User: The target is a THAP-type domain-containing protein from Aculeata.

Target sequence: MTRYCYVCHVEQSVQNSHFIFHRIPSNPDRRKKWLEVLKKEKFNGVVCSQHFKPEDYRKLCDKQLLKPEAIPSLNIQ

Starting antibody Fv, numbered sequentially along each chain: VH: EVQLVQSGAEVKKPGSSVKVSCKASGYTSKKIFMHWVRQAPGQGLEWIGEILTYNGDTKYNQKFKDRATLTVDKSTSTAYMELSSLRSEDTAVYYCARSEPGSDGHGLDVWGQGTLVTVSS VL: DIQMTQSPSSVSASVGDRVTITCKASQDLTNLLAWYQQKPGKSPKLLIYKTNNLQSGVPSRFSDSGSGTDFTLTISSLQPEDFATYFCQQNSSLLWTFGGGTKVEIK

Predicted complex (target, then binder):
């Protein structure tokens, strides 16, 4: 099944492999914060890396891992 | 070739509701986003929201989220936009338009012909 | 919300002129900007999507450029059929927003 960034509709594809696509966290408190910024009551999709600040990524790993506290913030409004 | 054909013009009284249809032809099973955009007379374009046709997931402009309802009927390839509690400032042409996510797909590449909704006493 | 400020609101030009329309976003965009043409009484028509991607069937005299908050649409040699209103539109945020439009009038 093809996935799209919920915010900007960028497709998760080979052509877009320079973007990282993140699923909503399973932790209830973290999940709630994502739902609030996305203005959803439920959400089972992805948000691409364009909507996260560089400091949201763990420095001890590659850029594919978000910090546990990361919340989509760029171009969200 | 995909075409979007909308229902005809409507005249409504304040406080009532309108439901505009948008039937897709030449399209059968592709995953698409159906958007609704309105244009008041002599004014610019205002995005109302979108619906992902295969699962019904919606996203609304906050201005409309309490009054607008987007739905799809897959069996008839028809999308609907219902707007409630109509006011005179809701008088506009309402468009459906699609976007098709893909490696290069963004923007609204197919538009319906528009549906004039006039709200007057 | 990302606000899109479009300028000028109108421009009067002769056939063959180079016309430039600007669009300014209230926040940085990630190239997710589209341009539309609308002729009187007609639905909008997509010209350019995702910055620098010309929609199929659109003449090559249309181009755009920009990054961050500032974007331009250029018609390199205005033709009589280019009389229309042009809109920019961003789709890089949760809510899609359009610019106010630029009416291009042919002298």
């Amino acid at each position: 099944m093809t996935r799209y960034c919920y915010v900007c509709h960028v497709e998760q594809s080979v052509q877009n492999s320079h973007f990282i696509f993140h699923r909503i966290p399973s932790n209830p408190d973290r999940r709630k914060k994502w739902l609030e910024v996305l203005k959803k009551e439920k959400f089972n999709g992805v948000v691409c890396s364009q909507h996260f600040k560089p400091e949201d990524y763990r420095k001890l790993c590659d850029k594919q891992l978000l910090k546990p506290e990361a919340i989509p913030s760029l171009n969200i409004q | 070739e995909v075409q979007l054909v909308q229902s005809g013009a409507e005249v409504k009284k304040p406080g009532s509701s309108v439901k505009v249809s948008c039937k897709a032809s030449g399209y059968t099973s592709k995953k698409i986003f159906m958007h609704w955009v309105r244009q008041a007379p002599g004014q610019g374009l205002e995005w109302i929201g979108e619906i992902l046709t295969y699962n019904g997931d919606t996203k609304y402009n906050q201005k409309f989220k309490d009054r607008a309802t987007l739905t799809v009927d897959k069996s008839t390839s028809t999308a609907y936009m219902e707007l409630s509690s109509l006011r005179s400032e809701d008088t506009a042409v309402y468009y459906c338009a699609r976007s098709e996510p893909g490696s290069d797909g963004h923007g609204l590449d197919v538009w319906g012909q528009g549906t004039l909704v006039t709200v007057s006493s | 919300d990302i606000q899109m400020t479009q300028s000028p609101s109108s421009v009067s030009a002769s056939v063959g002129d180079r016309v430039t329309i600007t669009c300014k976003a209230s926040q940085d965009l990630t190239n997710l900007l589209a341009w539309y043409q609308q002729k009187p009484g007609k639905s909008p028509k997509l010209l350019i999507y995702k910055t620098n991607n010309l929609q199929s069937g659109v003449p090559s005299r249309f181009s755009d450029s920009g990054s961050g908050t500032d974007f331009t649409l250029t018609i390199s040699s205005l033709q009589p059929e280019d009389f229309a209103t042009y809109f920019c539109q961003q789709n890089s945020s949760l809510l899609w927003t359009f610019g106010g439009g630029t009416k291009v009038e042919i002298k």

Reply: Every structure and change in binding described here is predicted rather than measured.

User: What does light L32->F do?

Reply: Light L32, in CDR-L1, only grazes target C8 and Q50. With phenylalanine, predicted binding is weaker, and the starting design remains the parent. The variant has no reliable pose, so whether the larger ring crowds this spot stays open.

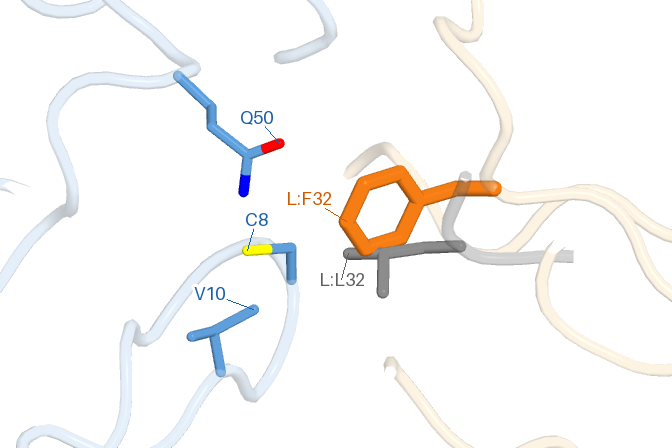
Light L32->F beside target C8, V10 and Q50, with the old side chain gray, the new one orange and target residues blue. The close-ups each come from a single predicted structure, whose polar contacts are dashed; the description keeps to bonds found in a majority of the models.

User: And light S92->G/L94->T, in CDR-L3?

Reply: Light S92 brushes target V7, H51 and N75. Light L94 packs against target Y6, L38 and K39, and shares a backbone hydrogen bond with N75. The pair ranks worse than the parent and cannot be placed confidently. Small, polar threonine may cover that largely hydrophobic patch poorly, though glycine could also loosen the loop.

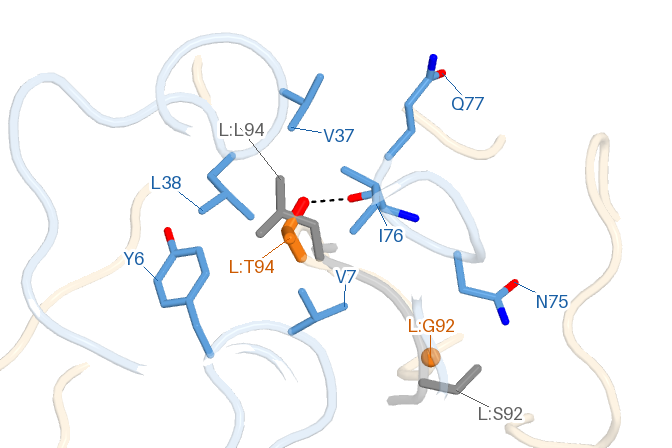
Light S92->G/L94->T near target Y6, V7, L38 and N75.

User: What about heavy K59->V/S103->Y?

Reply: Heavy K59, in CDR-H2, lies against target Y6 and hydrogen-bonds to the backbone of Y6 and V7. Heavy S103, in CDR-H3, just reaches target N16. This step is predicted to weaken binding. The new contacts are uncertain, but valine's side chain cannot donate lysine's hydrogen bonds, which may be part of the cost.

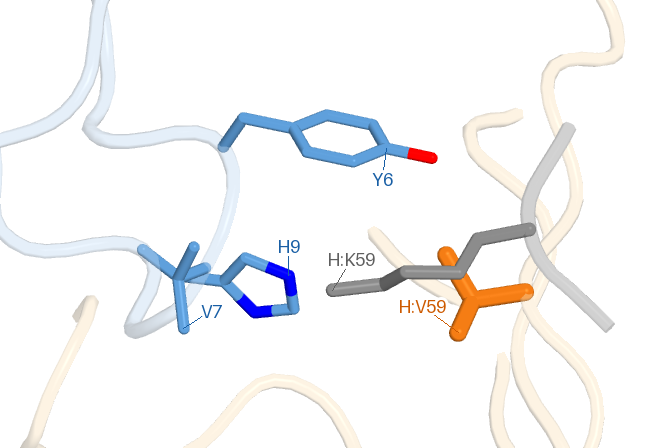
Heavy K59->V with target Y6, V7 and H9.

User: How does heavy Y54->D/P101->L fare?

Reply: Heavy Y54, in CDR-H2, skims target M1, while heavy P101, in CDR-H3, rests on target Y4. Predicted affinity rises, and this variant becomes the parent. Heavy L101 packs against both target T2 and Y4, heavy D54 finds no steady partner, and light L94 loses its packing on target K39. Leucine's longer nonpolar reach is a plausible reason, although the two mutations are not separated here.

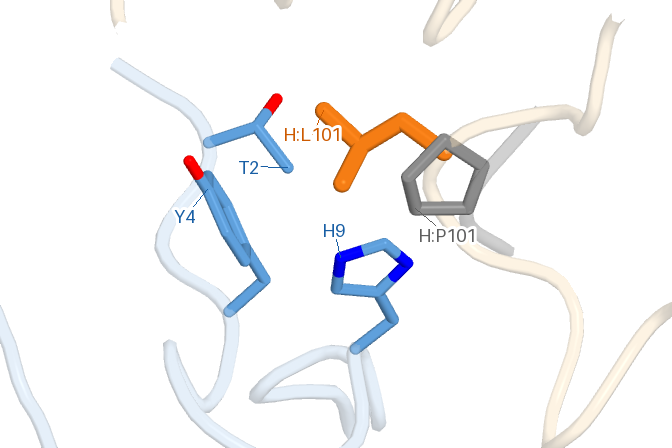
Heavy P101->L beside target T2, Y4 and H9.

User: What happens with light Q27->L?

Reply: Light Q27, in CDR-L1, contacts target Q77 in the starting design, but in the current parent it only brushes target N75. Predicted binding is much stronger with leucine, which is carried forward. Light L27 packs against target Q77, suggesting that a nonpolar surface suits this edge. Across the interface, heavy K31 and D54 gain hydrogen bonds to target T2, with K31 also packing there. Packing is lost between heavy L101 and target T2, and between light S93 and target N75, so part of the gain may come from the whole Fv settling differently.

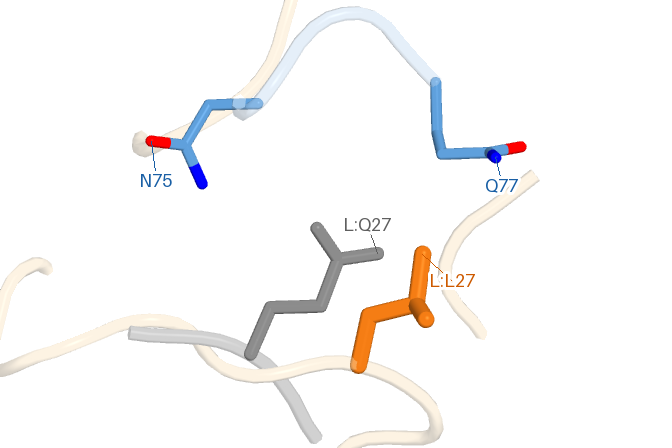
Light Q27->L next to target N75 and Q77.

User: What comes of heavy L101->K/light L94->F?

Reply: Heavy L101 now sits against target Y4, H9 and E11, and light L94 against target Y6, V7, L38 and K39. The variant ranks far worse, with no dependable pose. A charge at the first site or a rigid ring at the second could disrupt packing that leucine provides.

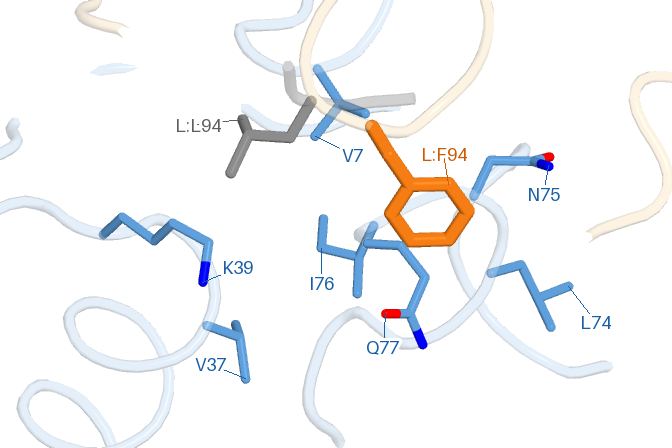
Light L94->F, laid onto the parent's pose, among target V7, V37, K39, N75 and I76.

User: And heavy F33->T/light S92->L?

Reply: Heavy F33, in CDR-H1, packs against target Y4 and H9, whereas light S92 hardly meets target N75. Predicted affinity falls sharply. No trustworthy structure emerges. Removing a ring from beside two aromatic target residues is a reasonable suspect, but the added bulk in the light chain may matter too.

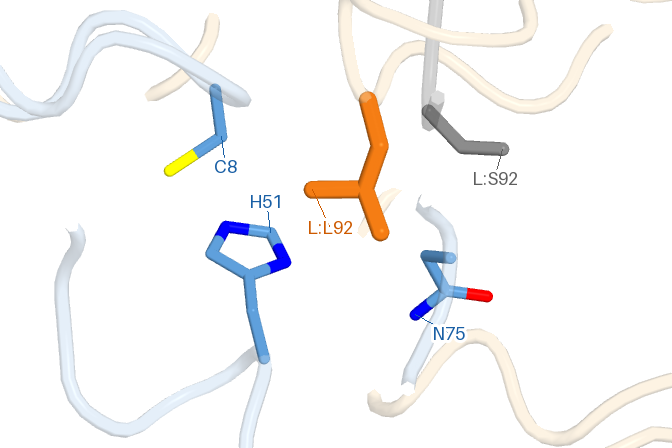
Light S92->L near target C8, H51 and N75.

User: What does heavy L101->V do by itself?

Reply: The parent's leucine spans target Y4, H9 and E11. Valine is predicted to weaken binding greatly. It keeps only the E11 contact, while heavy G102 loses its backbone hydrogen bond with target E11 and heavy D104 its packing on target V10. Hydrophobicity alone seems insufficient: the shorter, beta-branched side chain probably cannot reach across the site.

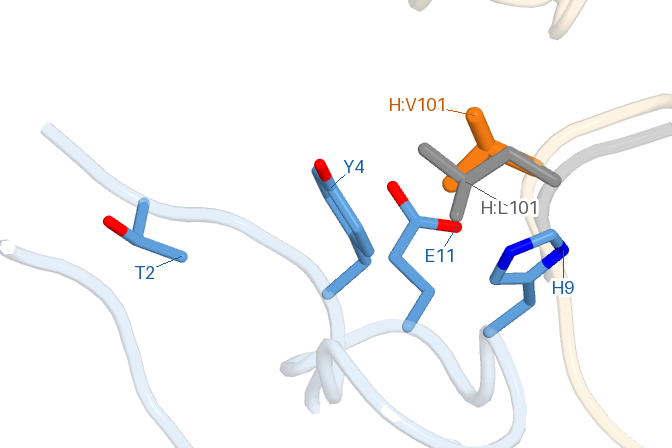
Heavy L101->V with target T2, Y4, H9 and E11.

User: How about heavy F33->H/K59->M?

Reply: Heavy F33 leans on target Y4 and H9, and heavy K59 lies along target Y6, hydrogen-bonding to its backbone. Predicted binding is much weaker, and the pose is unresolved. Histidine keeps a ring but is more polar, while methionine keeps length but lacks the amino group, so roughly similar shapes apparently do not suffice.

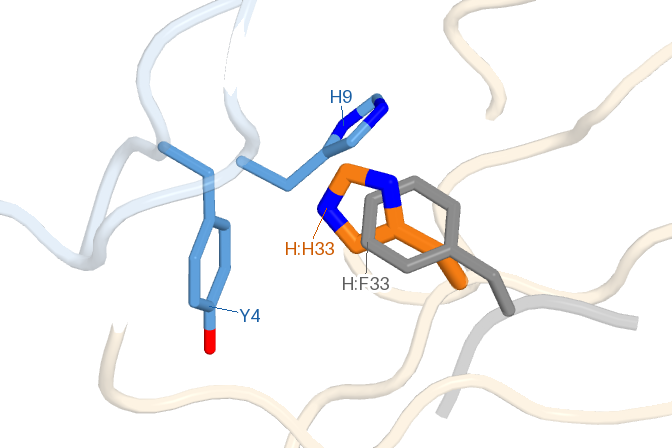
Heavy F33->H beside target Y4 and H9.

User: And heavy F33->L/K59->A at the same positions?

Reply: The same contacts are involved, heavy F33 with target Y4 and H9, and heavy K59 with target Y6. This step ranks far worse than the parent. Without a credible pose, the loss of the aromatic ring cannot be weighed against the loss of lysine's reach and hydrogen bond.

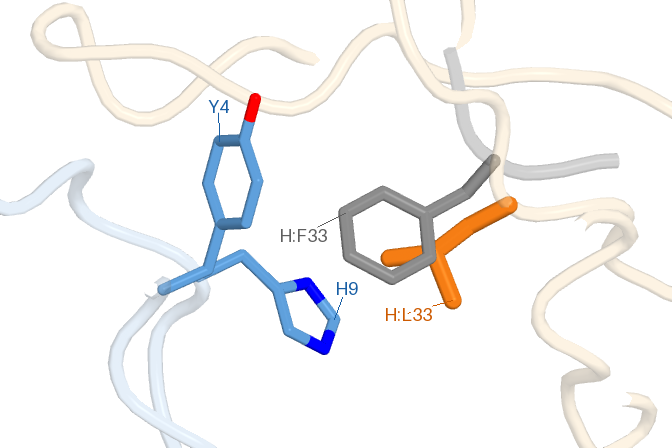
Heavy F33->L beside target Y4 and H9.

User: What follows from heavy D57->S/D104->L?

Reply: Heavy D57, in CDR-H2, hydrogen-bonds to target Y4, and heavy D104, in CDR-H3, packs against target C8 and V10. Predicted affinity falls steeply. Heavy S57 merely grazes target Y6, and heavy L104 retains only C8. Heavy N55 gains packing on target M1, but heavy L101 loses target H9 and heavy G102 its backbone bond with target E11. Either the missing Y4 bond or a displaced CDR-H3 could be responsible.

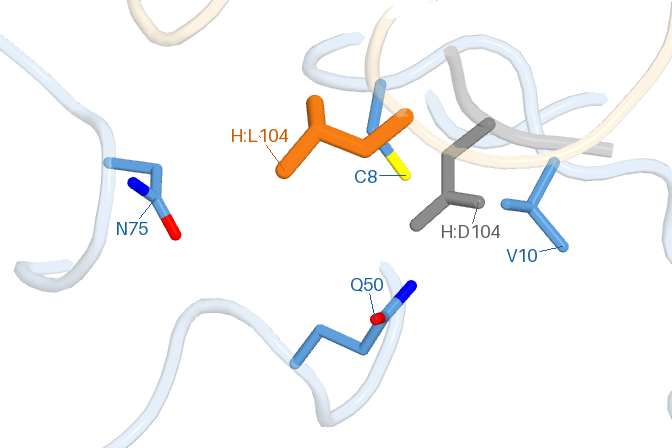
Heavy D104->L among target C8, V10, Q50 and N75.

User: What about heavy D54->I/D104->G?

Reply: Heavy D54 hydrogen-bonds to target T2, while heavy D104 rests on target C8 and V10. The variant ranks better, and both mutations join the parent. Heavy I54 packs against target T2, and heavy G104 only skims target C8, H9 and V10. Heavy K31 gives up its hold on target T2, and heavy G102 a backbone bond with target H9. Isoleucine may suit threonine's methyl group, and glycine may relax the loop, but the contacts alone do not explain the gain.

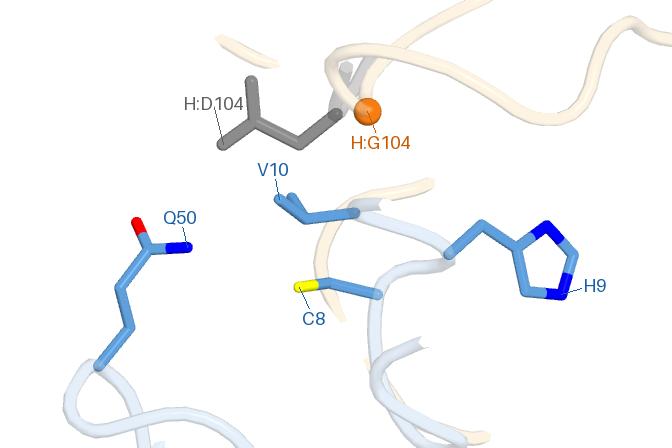
Heavy D104->G near target C8, H9, V10 and Q50.

User: How does heavy E50->D/K59->F compare?

Reply: Heavy E50, in CDR-H2, hydrogen-bonds to target H9, and heavy K59 both packs against target Y6 and bonds to its backbone. Predicted binding is far weaker. Heavy D50 scarcely reaches H9, and heavy F59 keeps the packing without the bond. Heavy D57 gains packing on target Y4, but light L27 comes off target Q77, and light L94 and L95 off target K39. The two lost hydrogen bonds are likely contributors, with aspartate apparently too short despite its matching charge.

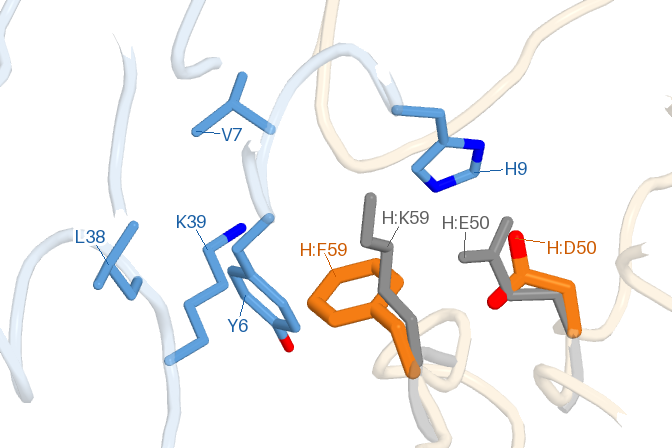
Heavy E50->D/K59->F with target Y6, V7, H9, L38 and K39.

User: And heavy E50->T/T58->L?

Reply: Heavy E50 bonds to target H9, and heavy T58, also in CDR-H2, makes backbone hydrogen bonds to target Y6 and K40. The pair ranks much worse. Both new residues keep only faint contact with those partners. Heavy K59 picks up target H9 and heavy D57 packs against target Y4, yet light W96 loses H9, and light L94 and L95 lose target K39. The rearranged contacts seem a poor substitute for the original network.

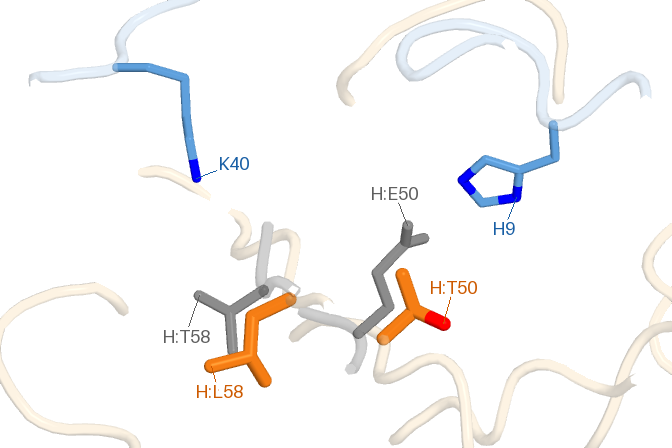
Heavy E50->T/T58->L beside target H9 and K40.

User: What does heavy L101->Y/light L94->Q do?

Reply: Heavy L101 covers target Y4, H9 and E11. Light L94 nestles among target Y6, V7, L38, K39 and I76, with a backbone bond to N75. Predicted affinity falls a long way. Tyrosine keeps the heavy-chain site's partners, but glutamine packs only against target V7 and L38, adding a hydrogen bond to the V37 backbone. Light L27 and L95 also lose their packing. This points toward a polar group fitting poorly in a hydrophobic patch, without clearing the tyrosine.

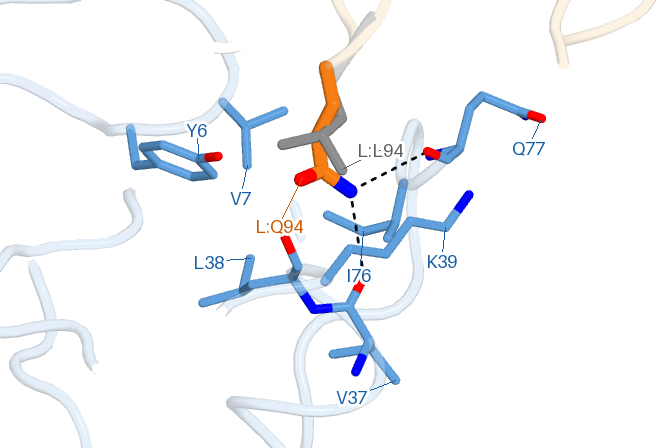
Light L94->Q among target Y6, V7, V37, L38, K39 and I76.

User: What about light L94->Y alone?

Reply: This replaces the same leucine, set among target Y6, V7, L38, K39 and I76. The mutation is predicted to weaken binding severely. Tyrosine keeps Y6, K39 and the backbone bond with target N75, but loses V7, L38 and I76. Light L27, D28 and L95 lose their contacts with target Q77, N75 and K39, respectively. The long, flat ring probably fits less well than leucine and shifts the neighboring loops.

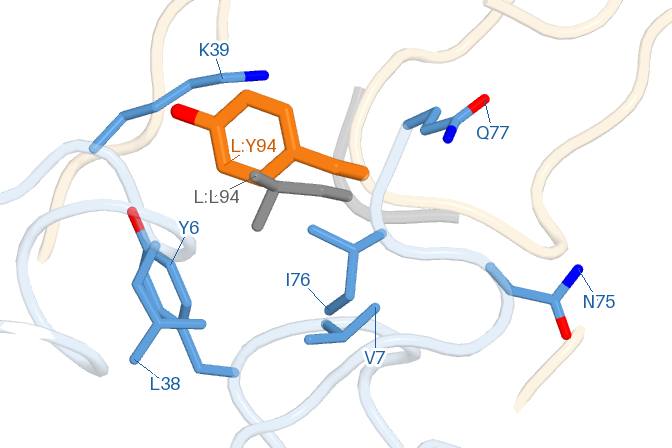
Light L94->Y among target Y6, V7, L38, K39, N75 and I76.

User: How does heavy K31->L/light S92->K turn out?

Reply: Heavy K31, in CDR-H1, forms a salt bridge with target E11 in this parent. Light S92 lightly touches target C8, H51 and N75. The step ranks far worse. Heavy L31 only brushes target T2, while light K92 packs against target N75. Losing the charge pair is a likely cost, though lysine may also be awkward in CDR-L3.

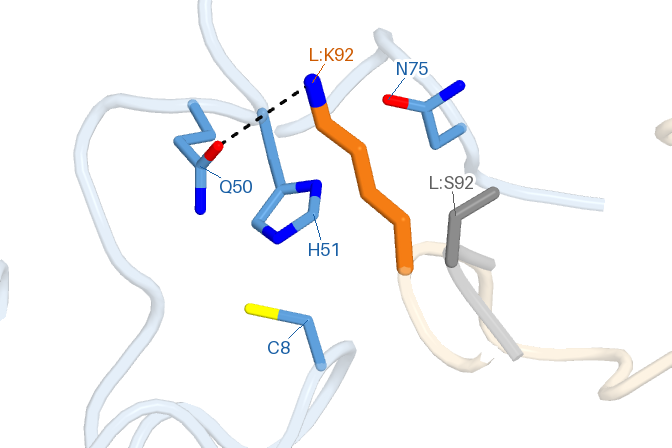
Light S92->K near target C8, Q50, H51 and N75.

User: And heavy K59->G?

Reply: Heavy K59 lies along target Y6 and hydrogen-bonds to its backbone. Predicted binding is weaker without that side chain. Glycine hardly contacts Y6, light L27 loses target Q77, and light L94 and L95 lose target K39. This single mutation suggests that lysine contributes directly and may also help seat the light chain.

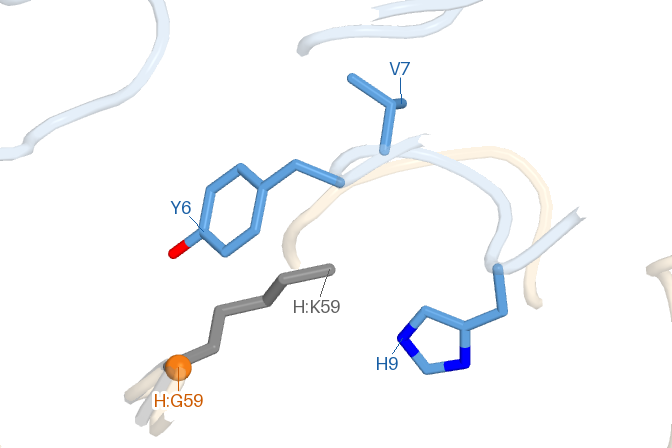
Heavy K59->G with target Y6, V7 and H9.

User: Which design ranks best overall?

Reply: It is the parent carrying heavy Y54->I/P101->L/D104->G and light Q27->L. Its predicted binding is much stronger than the starting design's, and its interface is modelled with confidence.

Its sequence is: VH: EVQLVQSGAEVKKPGSSVKVSCKASGYTSKKIFMHWVRQAPGQGLEWIGEILTINGDTKYNQKFKDRATLTVDKSTSTAYMELSSLRSEDTAVYYCARSELGSGGHGLDVWGQGTLVTVSS VL: DIQMTQSPSSVSASVGDRVTITCKASLDLTNLLAWYQQKPGKSPKLLIYKTNNLQSGVPSRFSDSGSGTDFTLTISSLQPEDFATYFCQQNSSLLWTFGGGTKVEIK

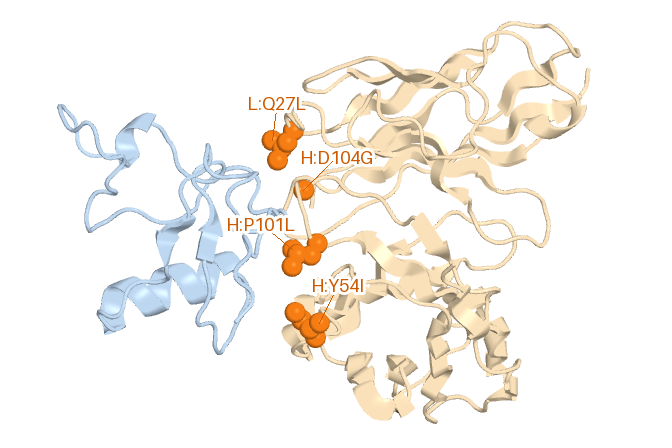
The whole final complex, with the target pale blue, the binder pale orange and side chains that differ from the start as orange spheres.

User: What does this target want from a binder?

Reply: The predictions favor leucine at three sites, each supported by a single mutation. Heavy L101 spans target Y4, H9 and E11, light L94 fills the patch around target Y6, V7, L38, K39 and I76, and light L27 covers target Q77. They also favor heavy K59, whose long side chain packs against target Y6 and donates a hydrogen bond to its backbone.

Paired mutations give less direct support for aromatic heavy F33 against target Y4 and H9, acidic heavy E50 and D57 bonding to H9 and Y4, respectively, heavy T58 beside target Y6 and K40, and positive heavy K31 opposite target E11. The same caution applies to nonpolar heavy I54 on target T2 and glycine at heavy 104.

The predictions argue against shortening heavy L101 to valine, stripping heavy K59 of its side chain, or placing a large ring at light 32 or 94. Polar replacements for light L94 and shorter ones for heavy E50 also look unfavorable, although they appear only alongside other mutations.